The target is a DUF3781 domain-containing protein from Bacillota.

Target sequence: MNQHPLITNIESLHTTSLGVQRIKRNLPICCDDVVAYCKDSILQKHAVIYKQGKNWYCESDGAIWTINAHSYTIITAHLL

Starting nanobody binder, numbered sequentially along the chain: QLQLVESGGGLVQAGGSMRLSCAASGTIPNLIMGWHRQAPGKQRELVAKIGGDLTKYDDSVKGRFTISRDNTKNTVYLQMNSLKVEDTAVYYCAAADLTNDTLEYWGQGTQVTVSS

Computed backbone of the complex, before any changes:
């Protein structure tokens, strides 16, 4: 069974200072480690991961994460 | 650049049904789309939104309204059943780009009037 590339590369996930600001503004998280939060969200059994264009999208717990599929940069997240 | 065009509003009697449509024209491929409404003298409020397979509804419309999307037409719909006079408002289609959370797009709005 093939593992999803986002999961096999999960330790490459990172974000920028702007990405931290976007994620904190958009999601109700109270910790500073938004990257760890994103990793936990992706690893949920109910997470839905798909690729479109240059990005992975991960749907988990009412949120959608946008991750560049080449650099594994967490771009932003949207609470639905 | 993205343009949103709403249609389907009008006058309907309480208990009736109405379907709103919003077509997105442009090249942005991954959107959260949805509907907000603003009643006279009130603040604009979320009605429903859809992104990927996820949907969210305001509690006041759960069970009566259904949001859906036709990805082949880049169009979102709001099916409104069991309409109440309280649902009277201007309904705005809205979209947000999943790659850029500082960009929001709004339609011009369509009037929905529910008469008793």
């Amino acid at each position: 069974m093939n593992q999803h590339p986002l999961i096999t590369n999960i330790e490459s996930l990172h974000t920028t200072s702007l990405g931290v600001q976007r994620i904190k503004r958009n999601l109700p998280i109270c910790c500073d480690d938004v990257v760890a939060y994103c990793k936990d969200s992706i690893l949920q059994k109910h997470a839905v991961i798909y690729k479109q264009g240059k990005n992975w999208y991960c749907e988990s717990d009412g949120a959608i994460w946008t991750i560049n599929a080449h650099s594994y940069t967490i771009i932003t997240a949207h609470l639905l | 650049q993205l343009q949103l065009v709403e249609s389907g509003g009008g006058l309907v009697q309480a208990g009736g049904s109405m379907r709103l449509s919003c077509a997105a024209s442009g090249t942005i491929p991954n959107l959260i789309m949805g509907w907000h409404r603003q009643a006279p003298g009130k603040q604009r409020e979320l009605v429903a939104k859809i992104g990927g397979d996820l949907t969210k509804y305001d509690d006041s419309v759960k069970g009566r309204f259904t949001i859906s999307r036709d990805n082949t037409k880049n169009t979102v719909y709001l099916q409104m059943n069991s309409l109440k006079v309280e649902d009277t408002a201007v309904y705005y289609c809205a979209a947000a780009d999943l790659t850029n959370d500082t960009l929001e797009y709004w339609g011009q709005g369509t009037q929905v009037t529910v008469s008793s």

All structures and mutation effects here are inferred from a structure prediction model, and none is measured.

## Positions 32 and 55

The binder with isoleucine 32 to aspartate in CDR1 and threonine 55 to phenylalanine in CDR2 is predicted to grip the target less tightly. Ile32 normally rests against the target's His78 and Leu80, while Thr55 only grazes Leu80. The mutant has no reliable pose, though a charge in that greasy contact is a plausible problem. The start remains the working design.

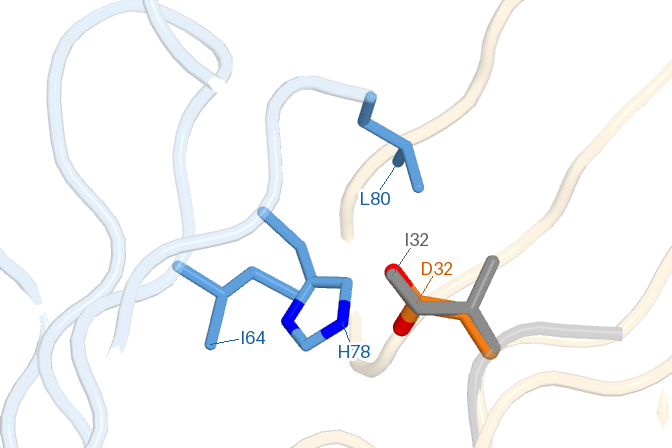
Isoleucine 32 to aspartate, overlaid on the earlier pose, with the old side chain gray, the new one orange, and target Ile64, His78 and Leu80 blue. Here and below, any dashes link polar atoms that lie close in one sampled model; the description keeps to bonds found in a majority of the models.

## Positions 53 and 99

Aspartate 53 to serine in CDR2 plus threonine 99 to valine in CDR3, versus the working design: stronger predicted binding. Asp53 puts a negative charge beside the target's Glu59. Serine keeps the backbone hydrogen bond to that glutamate and adds one through its side chain, while neighboring Gly52 and Leu54 gain backbone bonds to it. Position 99 touches the target lightly either way. Relief of repulsion is the likelier explanation, although neither mutation is tested alone. Both carry forward.

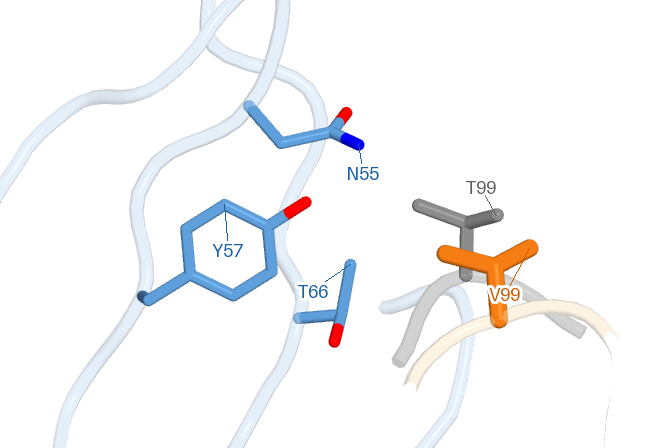
Threonine 99 to valine, with target Asn55, Tyr57 and Thr66.

## Positions 29 and 52

Changing proline 29 to glycine in CDR1 and glycine 52 to histidine in CDR2 strengthens modelled binding. Gly29 gives up proline's packing against the target's Gln52, while the binder's His52 settles against target Tyr50 and keeps its backbone bond to Glu59. In CDR3, Asp97 and Leu98 gain backbone bonds to target His78 and Thr66, respectively. The credit cannot be divided, and both mutations join the working design.

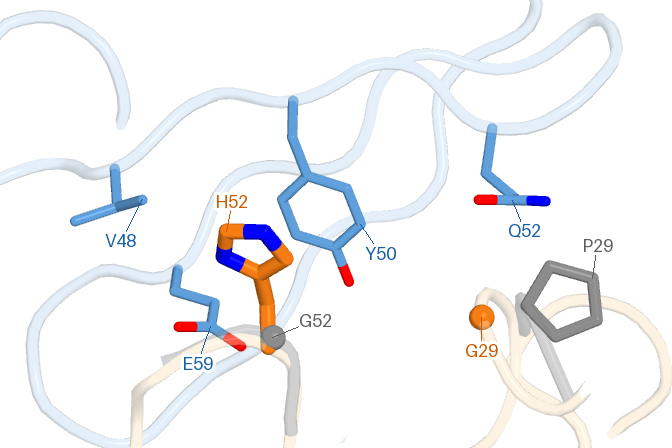
Glycine 52 to histidine and proline 29 to glycine, with target Tyr50, Gln52 and Glu59.

## Positions 52 and 53

With histidine 52 to leucine and serine 53 to threonine, predicted binding holds about steady. Leu52 leans on the target's Tyr57 and Glu59 instead of Tyr50. Thr53 has a hydroxyl like serine, preserves the bonds to Glu59 and reaches target Val48. The binder's Leu54 and Lys56 lose some contacts, so gains and losses may cancel. Neither mutation is kept.

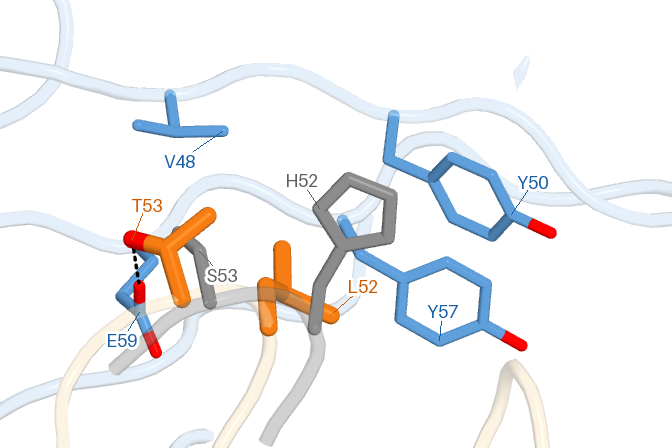
Histidine 52 to leucine and serine 53 to threonine, with target Val48, Tyr50, Tyr57 and Glu59.

## Positions 53 and 54

The mutant with serine 53 to glycine and leucine 54 to lysine is expected to hold the target far less tightly, and is dropped. The model cannot place it confidently. Glycine removes the hydroxyl that bonds to target Glu59, and lysine brings a charge where leucine nestles against target Glu59, Gly62 and Leu80. Either could unsettle CDR2.

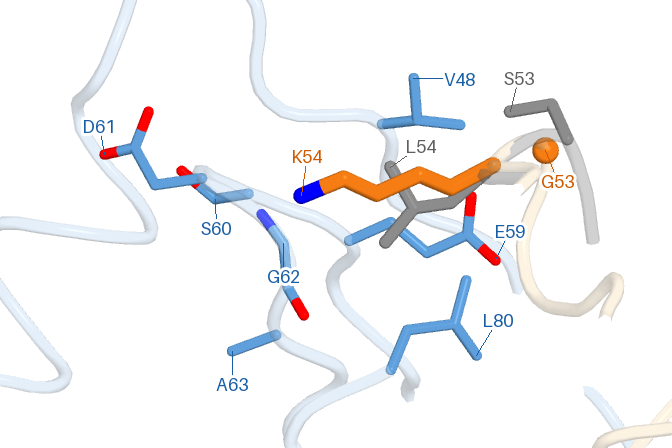
Leucine 54 to lysine and serine 53 to glycine, overlaid on the earlier pose near target Glu59, Gly62 and Leu80.

## Positions 52 and 98

Histidine 52 to phenylalanine plus leucine 98 to asparagine, against the working design: far weaker in the prediction. Leu98 sits among the target's Tyr57, Ile64 and His78, a largely nonpolar patch that probably suits asparagine poorly. With no trustworthy pose, a contribution from Phe52 cannot be excluded. Both are set aside.

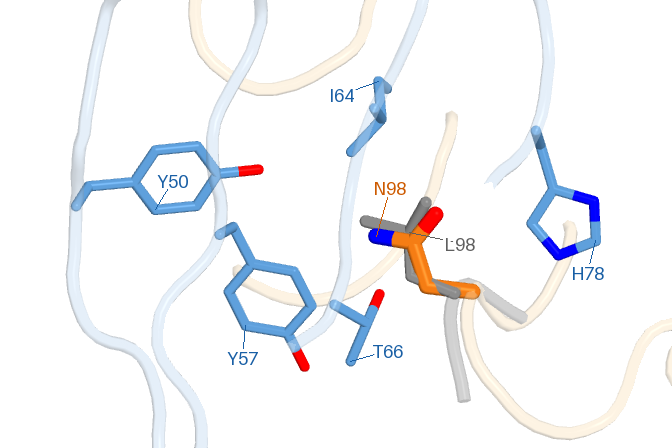
Leucine 98 to asparagine, with target Tyr57, Ile64, Thr66 and His78.

## Position 101

A lone CDR3 mutation, aspartate 101 to leucine, weakens computed binding. Asp101 forms a salt bridge with the target's Arg25 and hydrogen bonds with its Asn26, Thr76 and His78. Leucine can make none of these and simply lies against His78. This polar corner appears to reward charge and hydrogen bonding, and aspartate stays.

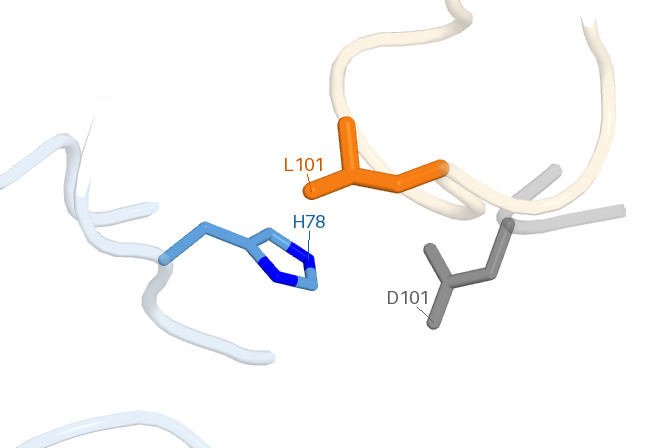
Aspartate 101 to leucine beside target His78, with the old binder overlaid on the new pose.

## Positions 30 and 49

With asparagine 30 to threonine in CDR1 and lysine 49 to leucine in CDR2, binding drops sharply, according to the model. Asn30 only brushes the target's Gln52 and Tyr57, and Lys49 lies against its Leu80. These modest contacts do not readily explain so large a loss, and there is no dependable mutant pose to inspect. The working design stands.

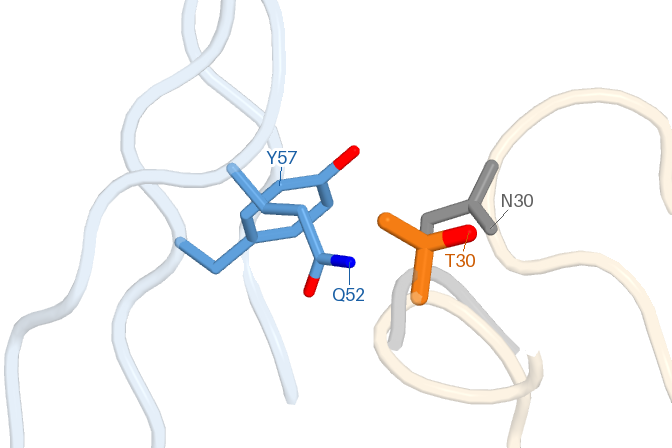
Asparagine 30 to threonine, with target Gln52 and Tyr57.

## Positions 30 and 52

The form carrying asparagine 30 to aspartate and histidine 52 to serine has a far looser predicted grip. Serine lacks the ring that meets target Tyr50, and aspartate adds a charge at the edge of the interface. The mutant's placement is uncertain, so the cause stays open. Neither carries forward.

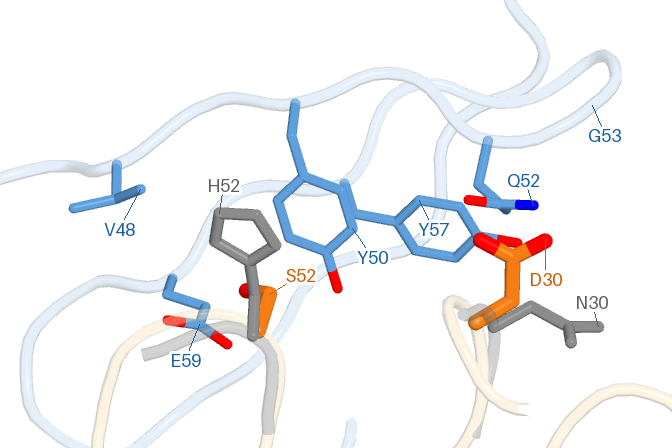
Histidine 52 to serine and asparagine 30 to aspartate, overlaid on the earlier pose near target Tyr50, Gln52, Tyr57 and Glu59.

## Positions 32 and 98

Isoleucine 32 to threonine plus leucine 98 to histidine, compared with the working design: far weaker modelled binding. Together, Ile32 and Leu98 cover the target's Tyr57, Ile64, His78 and Leu80. Making both more polar probably erodes this hydrophobic center, though no convincing complex emerges to confirm it. Both original residues stay.

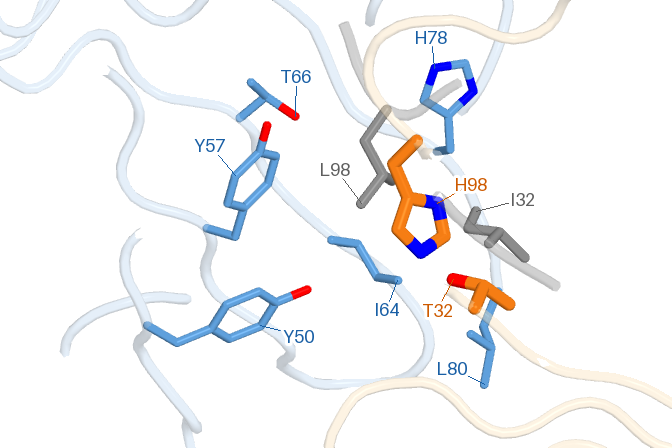
Leucine 98 to histidine and isoleucine 32 to threonine, with target Tyr57, Ile64, His78 and Leu80.

## Positions 32 and 49

Changing isoleucine 32 to tyrosine and lysine 49 to histidine greatly weakens predicted binding. Both original side chains meet the target's Leu80, and two rigid rings may fit poorly there. That remains a guess, because the model settles on no clear arrangement. The pair is dropped.

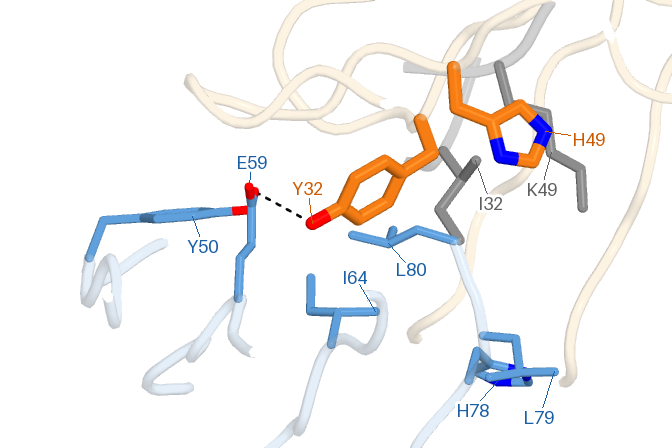
Isoleucine 32 to tyrosine and lysine 49 to histidine, with target Ile64, His78, Leu79 and Leu80.

## Positions 52 and 56

With histidine 52 to glycine and lysine 56 to tyrosine, both in CDR2, computed binding rises. The restored Gly52 trades ring contact with target Tyr50 for a backbone hydrogen bond to it, and still bonds to Glu59. Tyr56 loses lysine's hydrogen bond to the backbone of target Leu80 but stays against that residue, where a broad aromatic face may be the better partner. Either change could drive the gain, and both are kept.

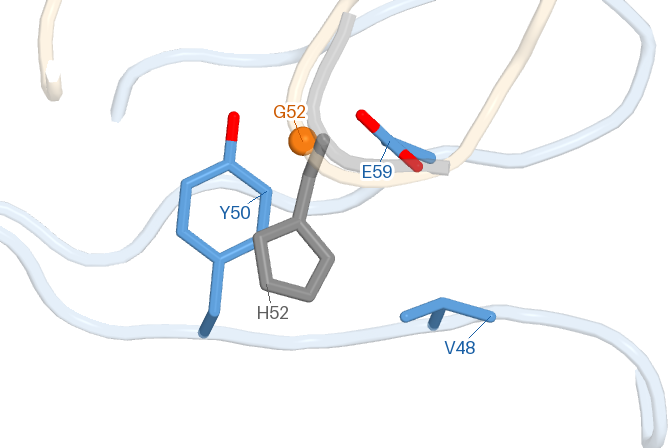
Histidine 52 to glycine, with target Val48, Tyr50 and Glu59.

## Positions 52 and 97

The mutant with glycine 52 to methionine and aspartate 97 to glutamate is predicted to grip far less tightly, and is set aside. Both original residues bond through their backbones, Gly52 to target Tyr50 and Glu59, and Asp97 to target His78. Longer side chains might disturb the loop shapes behind those bonds, but the pose is too uncertain to tell.

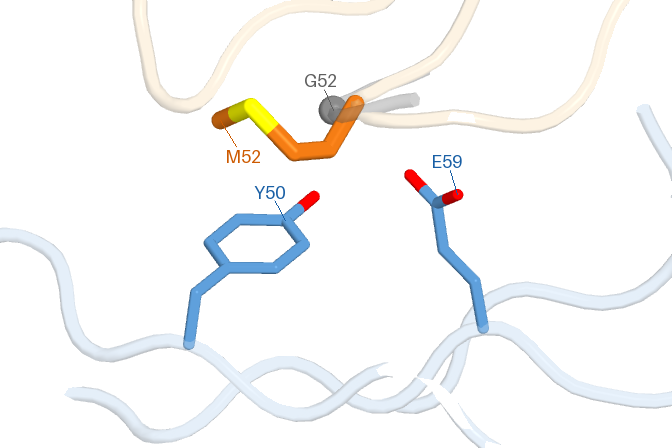
Glycine 52 to methionine, with target Tyr50 and Glu59.

## Positions 52 and 53 again

Glycine 52 to serine plus serine 53 to arginine, versus the working design: far weaker, by the model's estimate. Arginine might seem a natural partner for target Glu59, yet it replaces a compact hydroxyl that already bonds there. Its bulk may be the trouble, or Ser52 may be, and no reliable structure separates them. Neither is kept.

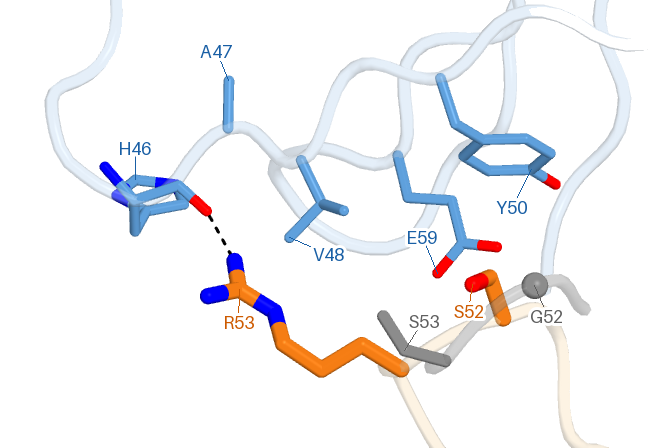
Serine 53 to arginine and glycine 52 to serine, with target Val48, Tyr50 and Glu59.

## Positions 55 and 101

Changing threonine 55 to alanine and aspartate 101 to phenylalanine weakens expected binding. Position 55 skims target Leu80 either way. Phe101 finds packing against target Ile64, His78 and Leu80 but forfeits aspartate's salt bridge and hydrogen bonds, while the binder's Ile32 loses its hold on Ile64 and His78. As with leucine at 101, nonpolar contact seems a poor trade. The working design is unchanged.

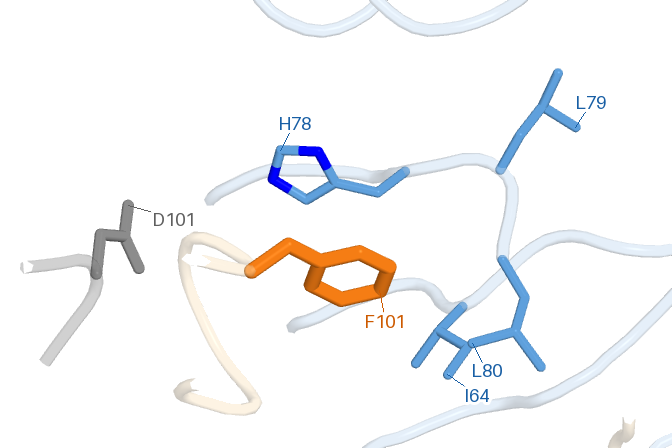
Aspartate 101 to phenylalanine near target Ile64, His78 and Leu80, with the old binder overlaid on the new pose.

## Position 52

With glycine 52 to aspartate alone, predicted binding falls steeply. No credible pose remains, and glycine stays. Histidine and leucine are tolerated here in earlier designs, so size alone is an unlikely cause. Repulsion fits better, since this position's backbone bonds to the target's negatively charged Glu59.

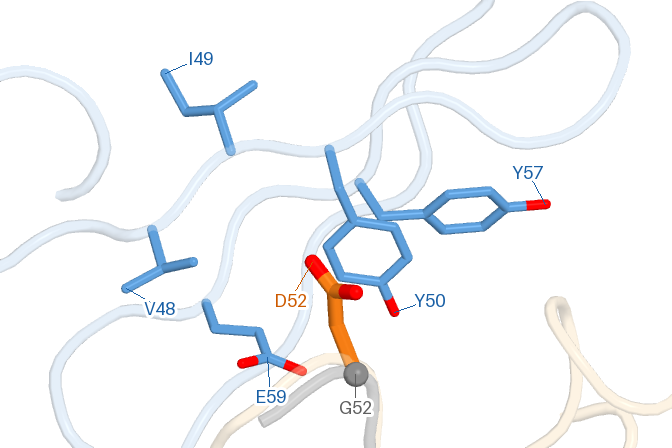
Glycine 52 to aspartate, overlaid on the earlier pose near target Tyr50, Tyr57 and Glu59.

## Positions 53 and 55

The binder with serine 53 to asparagine and threonine 55 to isoleucine holds the target less tightly in the model. Asn53 still bonds to target Glu59, and Ile55 hardly reaches Leu80. However, the binder's Gly52 loses its backbone bonds to Tyr50 and Glu59, suggesting that the larger residues nudge the loop out of line. Both are dropped.

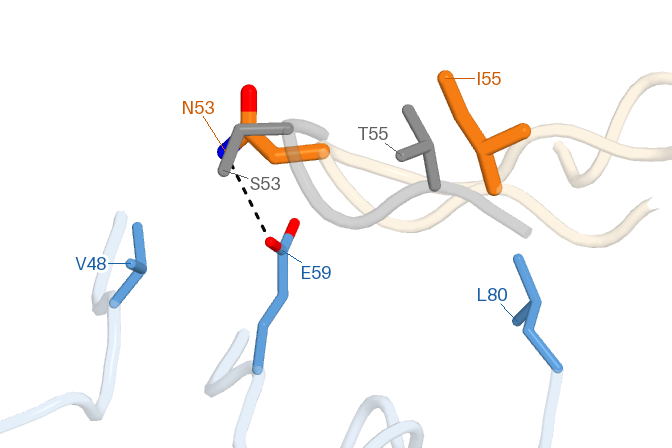
Serine 53 to asparagine and threonine 55 to isoleucine, with target Val48, Glu59 and Leu80.

## Position 31

Leucine 31 to tyrosine in CDR1, against the working design: stronger predicted binding. Neither residue contacts the target consistently, and the binder's Asp97 loses its backbone bond to target His78, so the contacts do not explain the gain. An indirect effect on loop shape is possible. Tyr31 is kept.

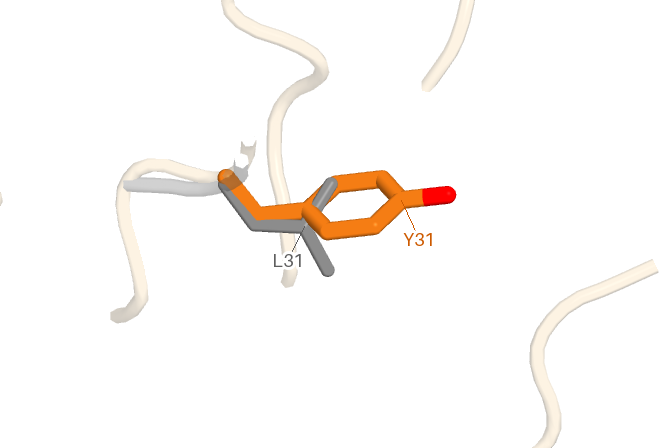
Leucine 31 to tyrosine, with no target residue close enough to draw.

## What the predictions favor

The best design of the series combines proline 29 to glycine, leucine 31 to tyrosine, aspartate 53 to serine, lysine 56 to tyrosine and threonine 99 to valine. Its predicted binding is far better than the start's, and its interface is modelled confidently.

Final sequence: QLQLVESGGGLVQAGGSMRLSCAASGTIGNYIMGWHRQAPGKQRELVAKIGGSLTYYDDSVKGRFTISRDNTKNTVYLQMNSLKVEDTAVYYCAAADLVNDTLEYWGQGTQVTVSS

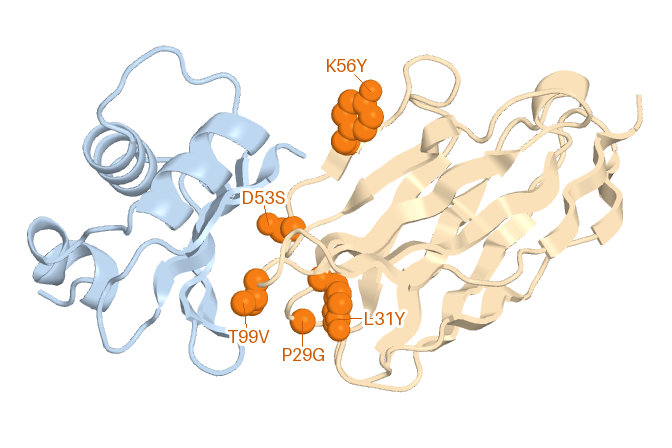
The final complex, with the target pale blue, the binder pale orange and side chains that differ from the start as orange spheres.

The predictions favor a hydrophobic center, with aliphatic Ile32 and Leu98 covering the target's Tyr57, Ile64, His78 and Leu80. The binder's Lys49, Leu54 and Tyr56 add packing around Leu80. Every mutant that makes position 32, 54 or 98 more polar, or replaces Lys49, fares worse, though each carries a second mutation.

Two polar anchors complete the interface. In CDR2, the model favors backbone bonds from positions 52 to 54 to target Glu59, with a small hydroxyl side chain at 53. Glycine occupies 52 in the best design, although histidine and leucine can also fit. In CDR3, it favors Asp101 facing target Arg25, Asn26, Thr76 and His78. The predictions argue against negative charge beside Glu59, bulky residues at 53, and trading Asp101's polar bonds for hydrophobic contact.